The nanobody covered a patch of the PRC barrel domain of ribosome maturation factor RimM from Natranaerobius thermophilus, where strands bearing valine, isoleucine and lysine side chains meet loops rich in acidic residues.

Target sequence: EEDEYYFDQITGLSVVTVEDEFLGTVTNIYQTGSNDVYEVSKEQDDKPILIPALYEVVKKIDLDEQIMIVDLPEGL

Starting nanobody: QLQLVESGGGLVQAGGSMRLSCAASGTFSFLSMGWHRQAPGKQRELVAKIILGLIIYDDSVKGRFTISRDNTKNTVYLQMNSLKVEDTAVYYCAASLISNPRRHYWGQGTQVTVSS

In silico complex, binder last:
């Protein structure tokens, strides 16, 4: 299925929000027992973003273009 | 060099319909193509976009506007139905490329005026 991916397919993907905001690339994947968490970092940022691998958050993974599209909840 | 050429704007009666078109120059791999609008004294806001096949609408236009894309011509359309006076704005075509998702390209804008 499309939502079953190996770790090496996810590492290195460019992560962009549905608002066209570039968040960085996937640098690490943490397994939690309920869902994986993708660590995303920009080259110039020293604080990564943690993105849960949930249906409502990860909207598309395009392995040909090496892009992950995410819809992040408001930080409030 | 990527250029966006808009067409289709003008004056329309409330309840009417209008179709906007935006053609991109040349051959490009688009991350997104879509439409924004700016009413006088307001900030520019998203209307609709297509981003890697995902379609996104602002809540104010859902059910009335339809975005579509002709991949063979790098053209995006906005079909606007059931137009309201509140839809009056300058409508801008916008695009971004897979090669540089941080850069956004904009058309010059086309006026849409909805009269009651």
């Amino acid at each position: 299925e499309e939502d079953e991916y190996y770790f090496d397919q996810i590492t290195g993907l460019s992560v962009v929000t549905v608002e066209d905001e570039f968040l960085g690339t996937v640098t690490n994947i943490y397994q939690t027992g309920s869902n994986d968490v993708y660590e995303v970092s920009k080259e110039q940022d020293d604080k990564p973003i943690l993105i849960p691998a949930l249906y409502e958050v990860v909207k598309k993974i395009d392995l040909d273009e090496q892009i992950m599209i995410v819809d992040l909840p408001e930080g409030l | 060099q990527l250029q966006l050429v808009e067409s289709g704007g003008g004056l329309v009666q409330a309840g009417g319909s209008m179709r906007l078109s935006c053609a991109a120059s040349g051959t490009f791999s688009f991350l997104s193509m879509g439409w924004h609008r700016q009413a006088p004294g307001k900030q520019r806001e998203l209307v609709a976009k297509i981003i890697l096949g995902l379609i996104i609408y602002d809540d104010s236009v859902k059910g009335r506007f339809t975005i579509s894309r002709d991949n063979t011509k790098n053209t995006v359309y906005l079909q606007m139905n059931s137009l309201k006076v509140e839809d009056t704005a300058v409508y801008y075509c916008a695009a971004s490329l897979i090669s540089n998702p941080r850069r956004h390209y904009w058309g010059q804008g086309t006026q849409v005026t909805v009269s009651s």

The binder's CDR2 lay against target Val18, Lys60, Ile67 and Ile69, CDR1 touched Val16, and CDR3 reached Phe22, Glu65 and Ile67. Each CDR also met target Asp20. Numbering is sequential along each chain and follows no antibody scheme. All structures and binding changes here were computed, not measured.

Each variant was built on, and compared with, the best design so far, called the template.

## Variant 1: I56V/R102G

Binder Ile56 in CDR2 rested on target Val18, and Arg102 in CDR3 on target Phe22. With both shortened, predicted affinity rose, and this became the template. Both contacts faded, while binder Lys49, Ile51 and His104 engaged target Asp20 more closely. The loops may have settled better around that aspartate, but neither change can be credited alone.

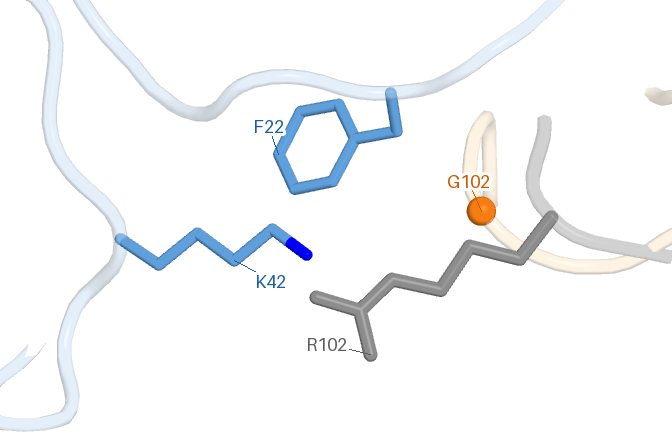
R102G near target Phe22 and Lys42, with the old side chain in gray, the new residue in orange and the target in blue. Dashes in these pictures mark polar contacts in a single prediction; the description keeps to bonds found in a majority of the models.

## Variant 2: L54V

Leu54 in CDR2 lay against target Ile69. The predicted effect of valine was negative. Val54 touched target Lys60 instead, suggesting that it was too short to reach the nonpolar Ile69 surface.

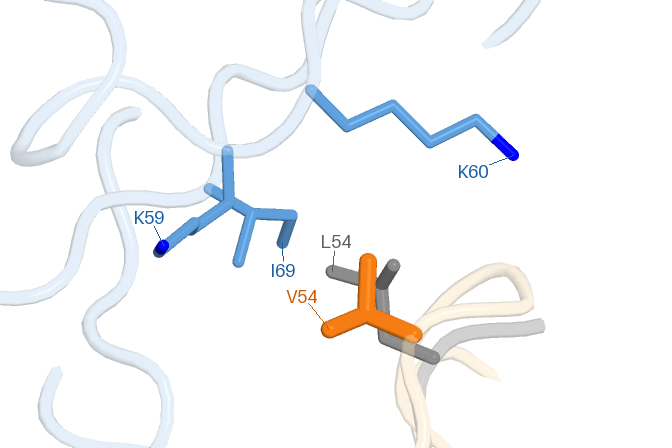
L54V beside target Lys59, Lys60 and Ile69.

## Variant 3: H104L

His104 in CDR3 hydrogen-bonded to the backbone and side chain of target Asp20. Leucine was predicted to boost binding and was carried forward. Leu104 simply leaned on Asp20, while binder Lys49 recovered a hydrogen bond to the target's Val18 backbone. Polar groups must shed water to pair up, and histidine's bonds may not have repaid that cost.

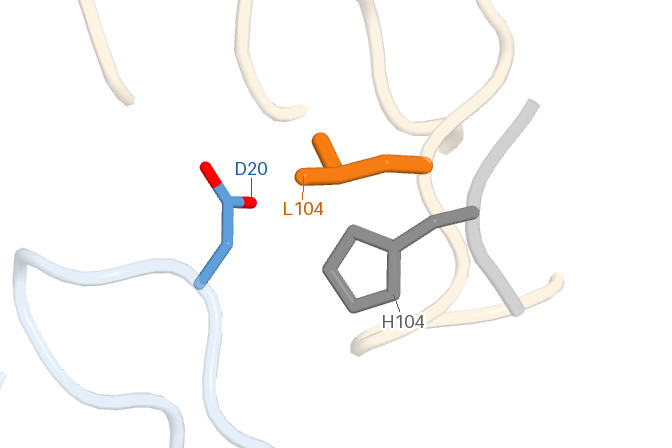
H104L next to target Asp20.

## Variant 4: L54I

Binder Leu54 now touched target Lys59 and Ile69. Isoleucine left predicted affinity about level, so leucine stayed. Ile54 kept the same partners, as might be expected of an equally large, equally nonpolar side chain.

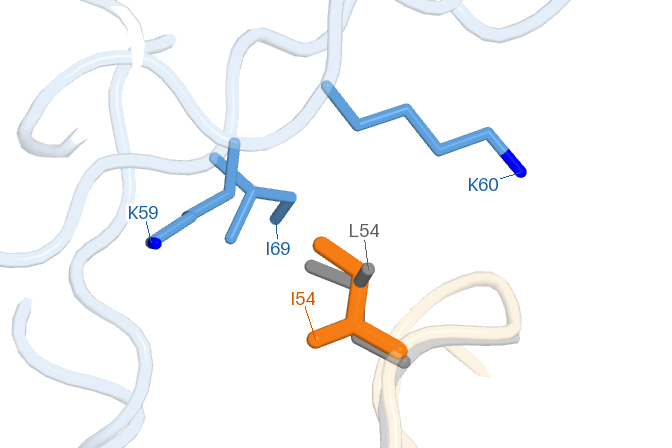
L54I with target Lys59, Lys60 and Ile69.

## Variant 5: L104Q

Binder Leu104 sat against target Asp20. With glutamine there, predicted affinity fell. Gln104 formed a hydrogen bond to Asp20, but, as with histidine, a polar contact here seemed worth less than leucine's nonpolar one.

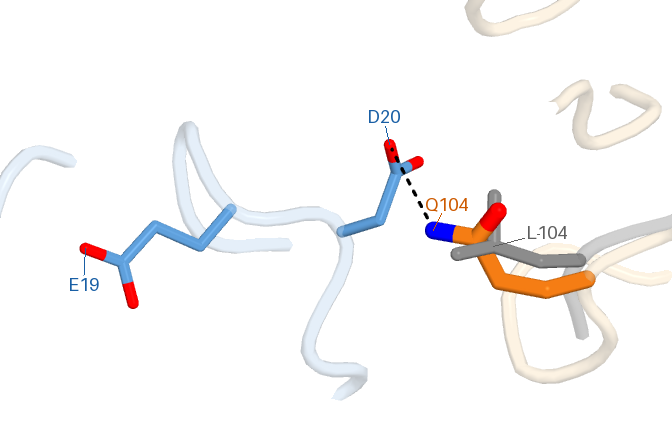
L104Q near target Glu19 and Asp20.

## Variant 6: K49R

Lys49 in CDR2 made a salt bridge with target Asp20 and a hydrogen bond to the Val18 backbone. Arginine's predicted effect was neutral, and it was not adopted. Arg49 kept the backbone bond and touched target Glu19 but lacked the salt bridge. New Asp20 contacts from binder Ile51 and the Gly102 backbone may have compensated.

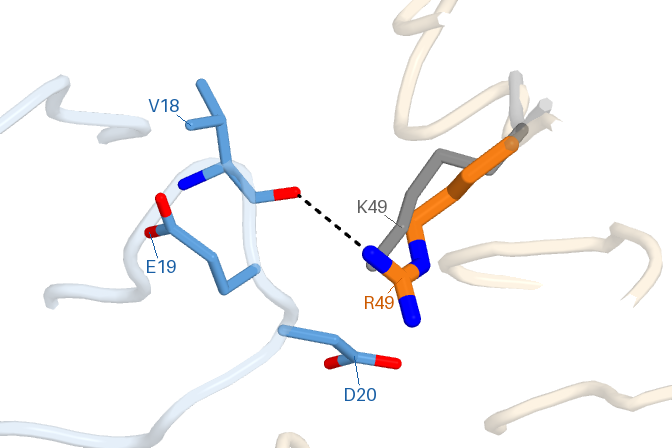
K49R beside target Val18, Glu19 and Asp20.

## Variant 7: L31S/K49R

Leu31 in CDR1, which covered target Val16 and Ile67, became serine, while binder Lys49, the partner of target Val18 and Asp20, again became arginine. Predicted affinity fell steeply. Ser31 only grazed Ile67, and binder Ile98 lost that contact, although Arg49 did form a salt bridge with Asp20. Since K49R alone was neutral, losing leucine's hydrophobic cover was the likely cause.

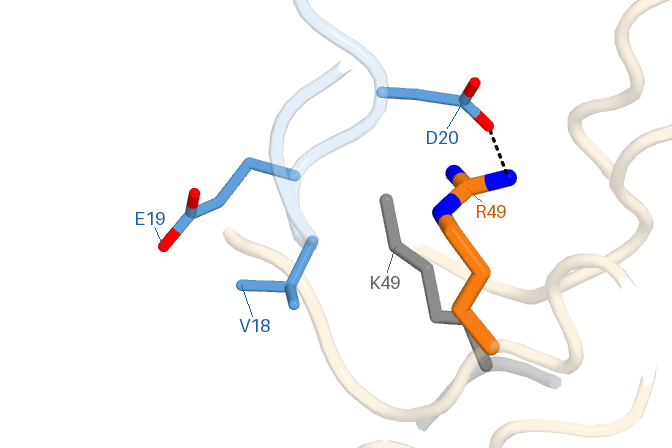
K49R, from the L31S/K49R variant, with target Val18, Glu19 and Asp20.

## Variant 8: L54N

Binder Leu54 spanned target Lys59 and Ile69. Asparagine, similar in size but polar, was predicted to diminish binding greatly. Asn54 hardly met the target, and binder Leu52 lost its backbone hydrogen bond to target Lys60. Together with valine and isoleucine, this suggested that the position needs both reach and nonpolar character.

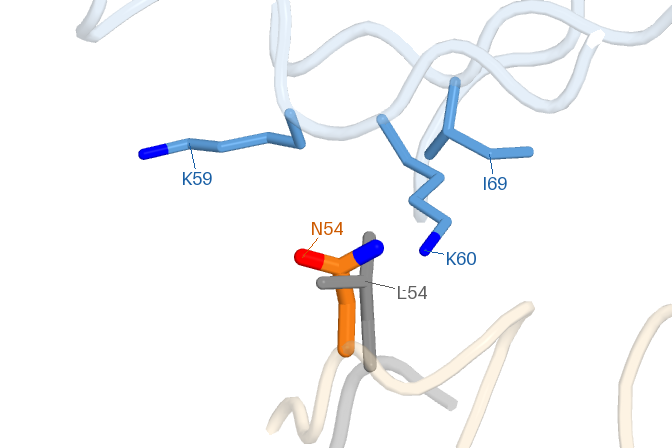
L54N near target Lys59, Lys60 and Ile69.

## Variant 9: S32A

Ser32 in CDR1 hydrogen-bonded to target Asp20. Removing its hydroxyl had a negative predicted effect. Ala32 scarcely reached Asp20, which also lost its salt bridge to binder Lys49 and its contact with Leu104. The small hydroxyl probably helped hold the aspartate in place.

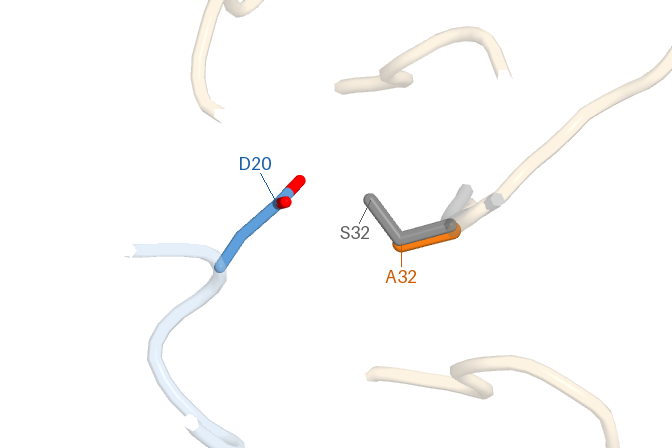
S32A beside target Asp20.

## Variant 10: I51L

Ile51 in CDR2 rested on target Ile69. Predicted affinity fell with leucine. Leu51 kept Ile69 and added target Val18, while binder Leu54 lost target Lys59. Isoleucine's branching may fit better, though the contacts offered no clear explanation.

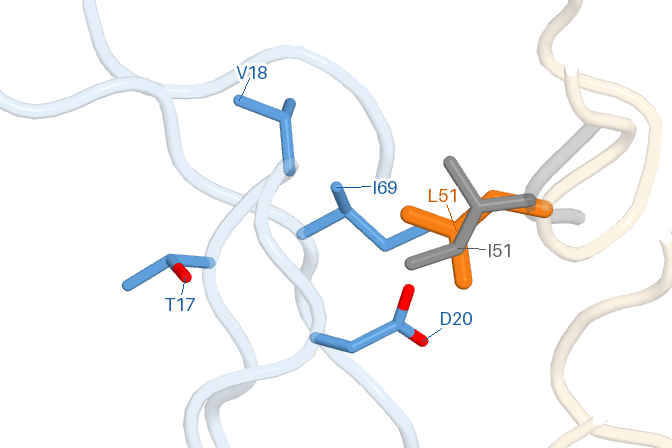
I51L among target Thr17, Val18, Asp20 and Ile69.

## Variant 11: L104Y

Tyrosine replaced binder Leu104, a neighbor of target Asp20. The change was predicted to diminish binding. Tyr104 still touched Asp20 and added a hydrogen bond to the target's Glu19 backbone. It thus joined histidine and glutamine in trailing leucine, perhaps again through the cost of stripping water from polar groups.

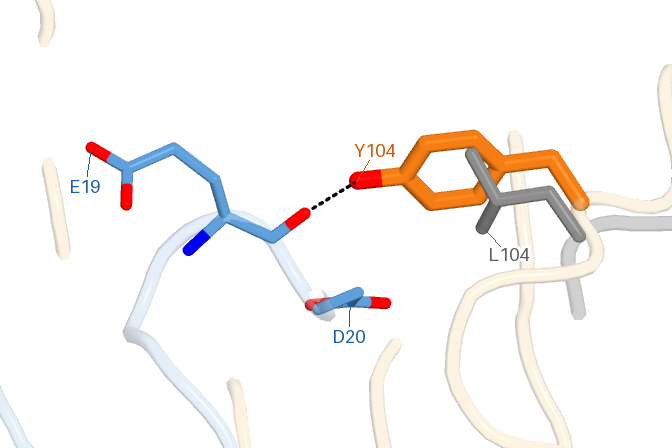
L104Y with target Glu19 and Asp20.

## Variant 12: V56W

Binder Val56 only brushed target Val18. The predicted effect of the much bulkier tryptophan was negative. Trp56 found no lasting contact with the target, possibly because its ring could not fit beside Val18.

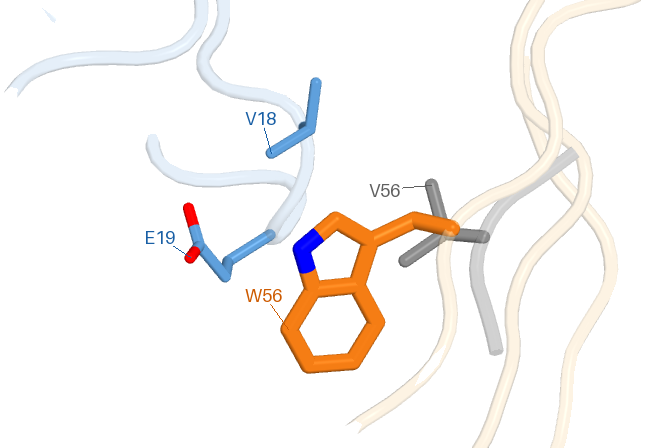
V56W shown with target Val18 and Glu19.

## Variant 13: P101Q

Pro101 in CDR3 made glancing contact with target Val16 and Phe22. Predicted affinity was essentially unchanged by glutamine, and proline remained. Gln101 hydrogen-bonded to target Ser14 and lay across Val16, Phe22 and Ile67, but binder Leu31 lost Ile67. These gains and losses may have cancelled.

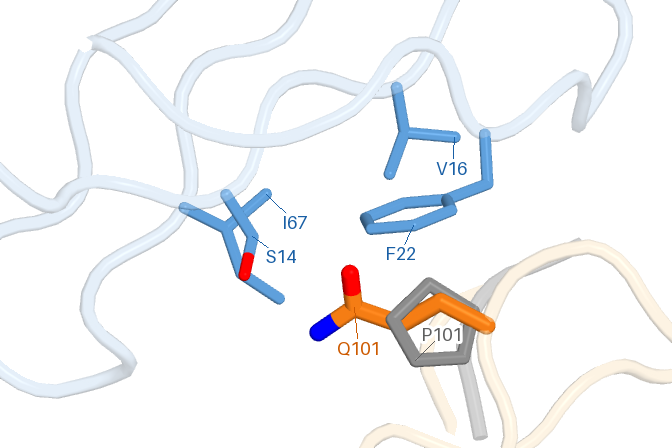
P101Q among target Ser14, Val16, Phe22 and Ile67.

## Variant 14: K49H

Binder Lys49 still paired with target Asp20 and the Val18 backbone. With histidine, predicted affinity rose, giving a new template. His49 kept the backbone bond and settled against target Glu19 and Asp20 without a salt bridge. Binder Ser32 and Ile51 closed in on Asp20 as Leu104 lost touch with it, and framework Leu46 reached Glu19. A compact ring appeared to suit this acidic loop better than the long, charged lysine or arginine.

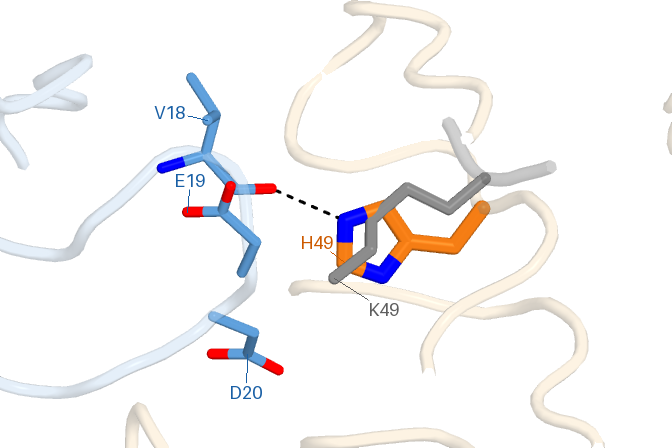
K49H beside target Val18, Glu19 and Asp20.

## Variant 15: I51M

Binder Ile51 now touched target Asp20 and Ile69. Methionine was predicted to diminish binding. Met51 additionally reached target Val16 and Val18, but binder Ile98 and Pro101 lost their contacts with target Ile67 and Val16, respectively. Like leucine, it may have gained surface at its neighbors' expense.

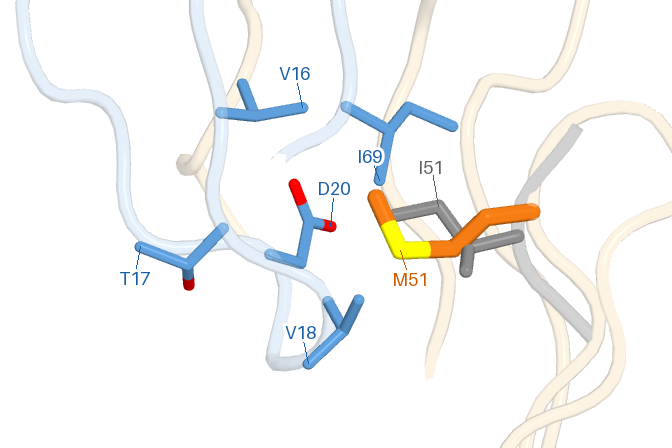
I51M among target Val16, Thr17, Val18, Asp20 and Ile69.

## Variant 16: L52K/G102Y

Leu52 in CDR2 covered target Ile67 and Ile69 and made a backbone hydrogen bond to Lys60, while binder Gly102 bonded through its backbone to target Asp20. The predicted effect of changing both was strongly negative. The complex could not be modelled reliably, so the new contacts were unknown. A charge on the hydrophobic strands, crowding near Asp20, or both could have been responsible.

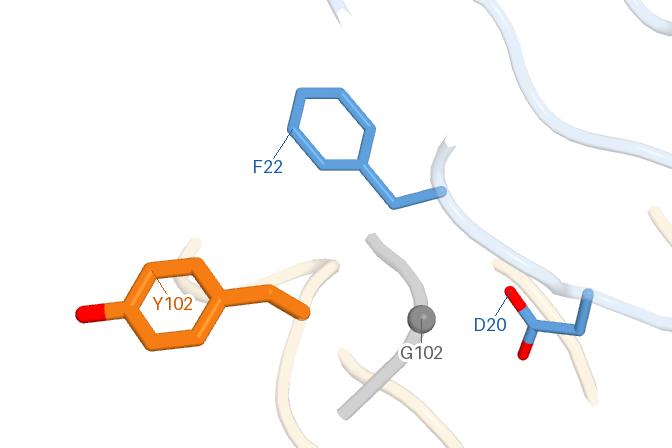
G102Y near target Asp20 and Phe22, with the variant laid onto the template's pose.

## The best design and what the target favors

The best design was variant 14, carrying K49H/I56V/R102G/H104L. Its predicted affinity was far above that of the start, and its interface was modelled with confidence.

Final sequence: QLQLVESGGGLVQAGGSMRLSCAASGTFSFLSMGWHRQAPGKQRELVAHIILGLIVYDDSVKGRFTISRDNTKNTVYLQMNSLKVEDTAVYYCAASLISNPGRLYWGQGTQVTVSS

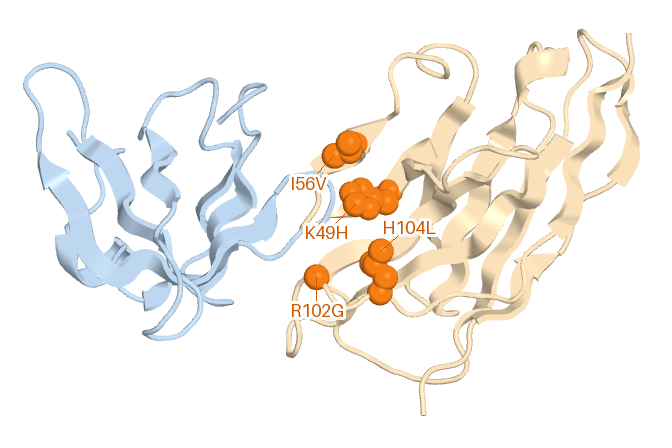
The final complex, with the target in pale blue, the binder in pale orange and side chains that differ from the start as orange spheres.

Over target Val16, Ile67 and Ile69, the predictions favored aliphatic binder residues: leucine at 31, isoleucine at 51, and leucine or isoleucine at 54. Binder Leu52 and Ile98 shared this surface, though neither was tested alone. Around target Val18, Glu19 and Asp20, they favored compact hydrogen-bonding residues, namely binder Ser32 and His49, joined by Ser96 and the Gly102 backbone, with no need for a salt bridge. Binder Val56 and Gly102 were favored as a pair. Leucine was the best residue tried at 104, although it had no steady target contact in the final model.

The predictions argued against small or polar residues at binder positions 31 and 54, loss of the hydroxyl at 32, leucine or methionine at 51, tryptophan at 56, hydrogen-bonding side chains at 104, and the L52K/G102Y combination.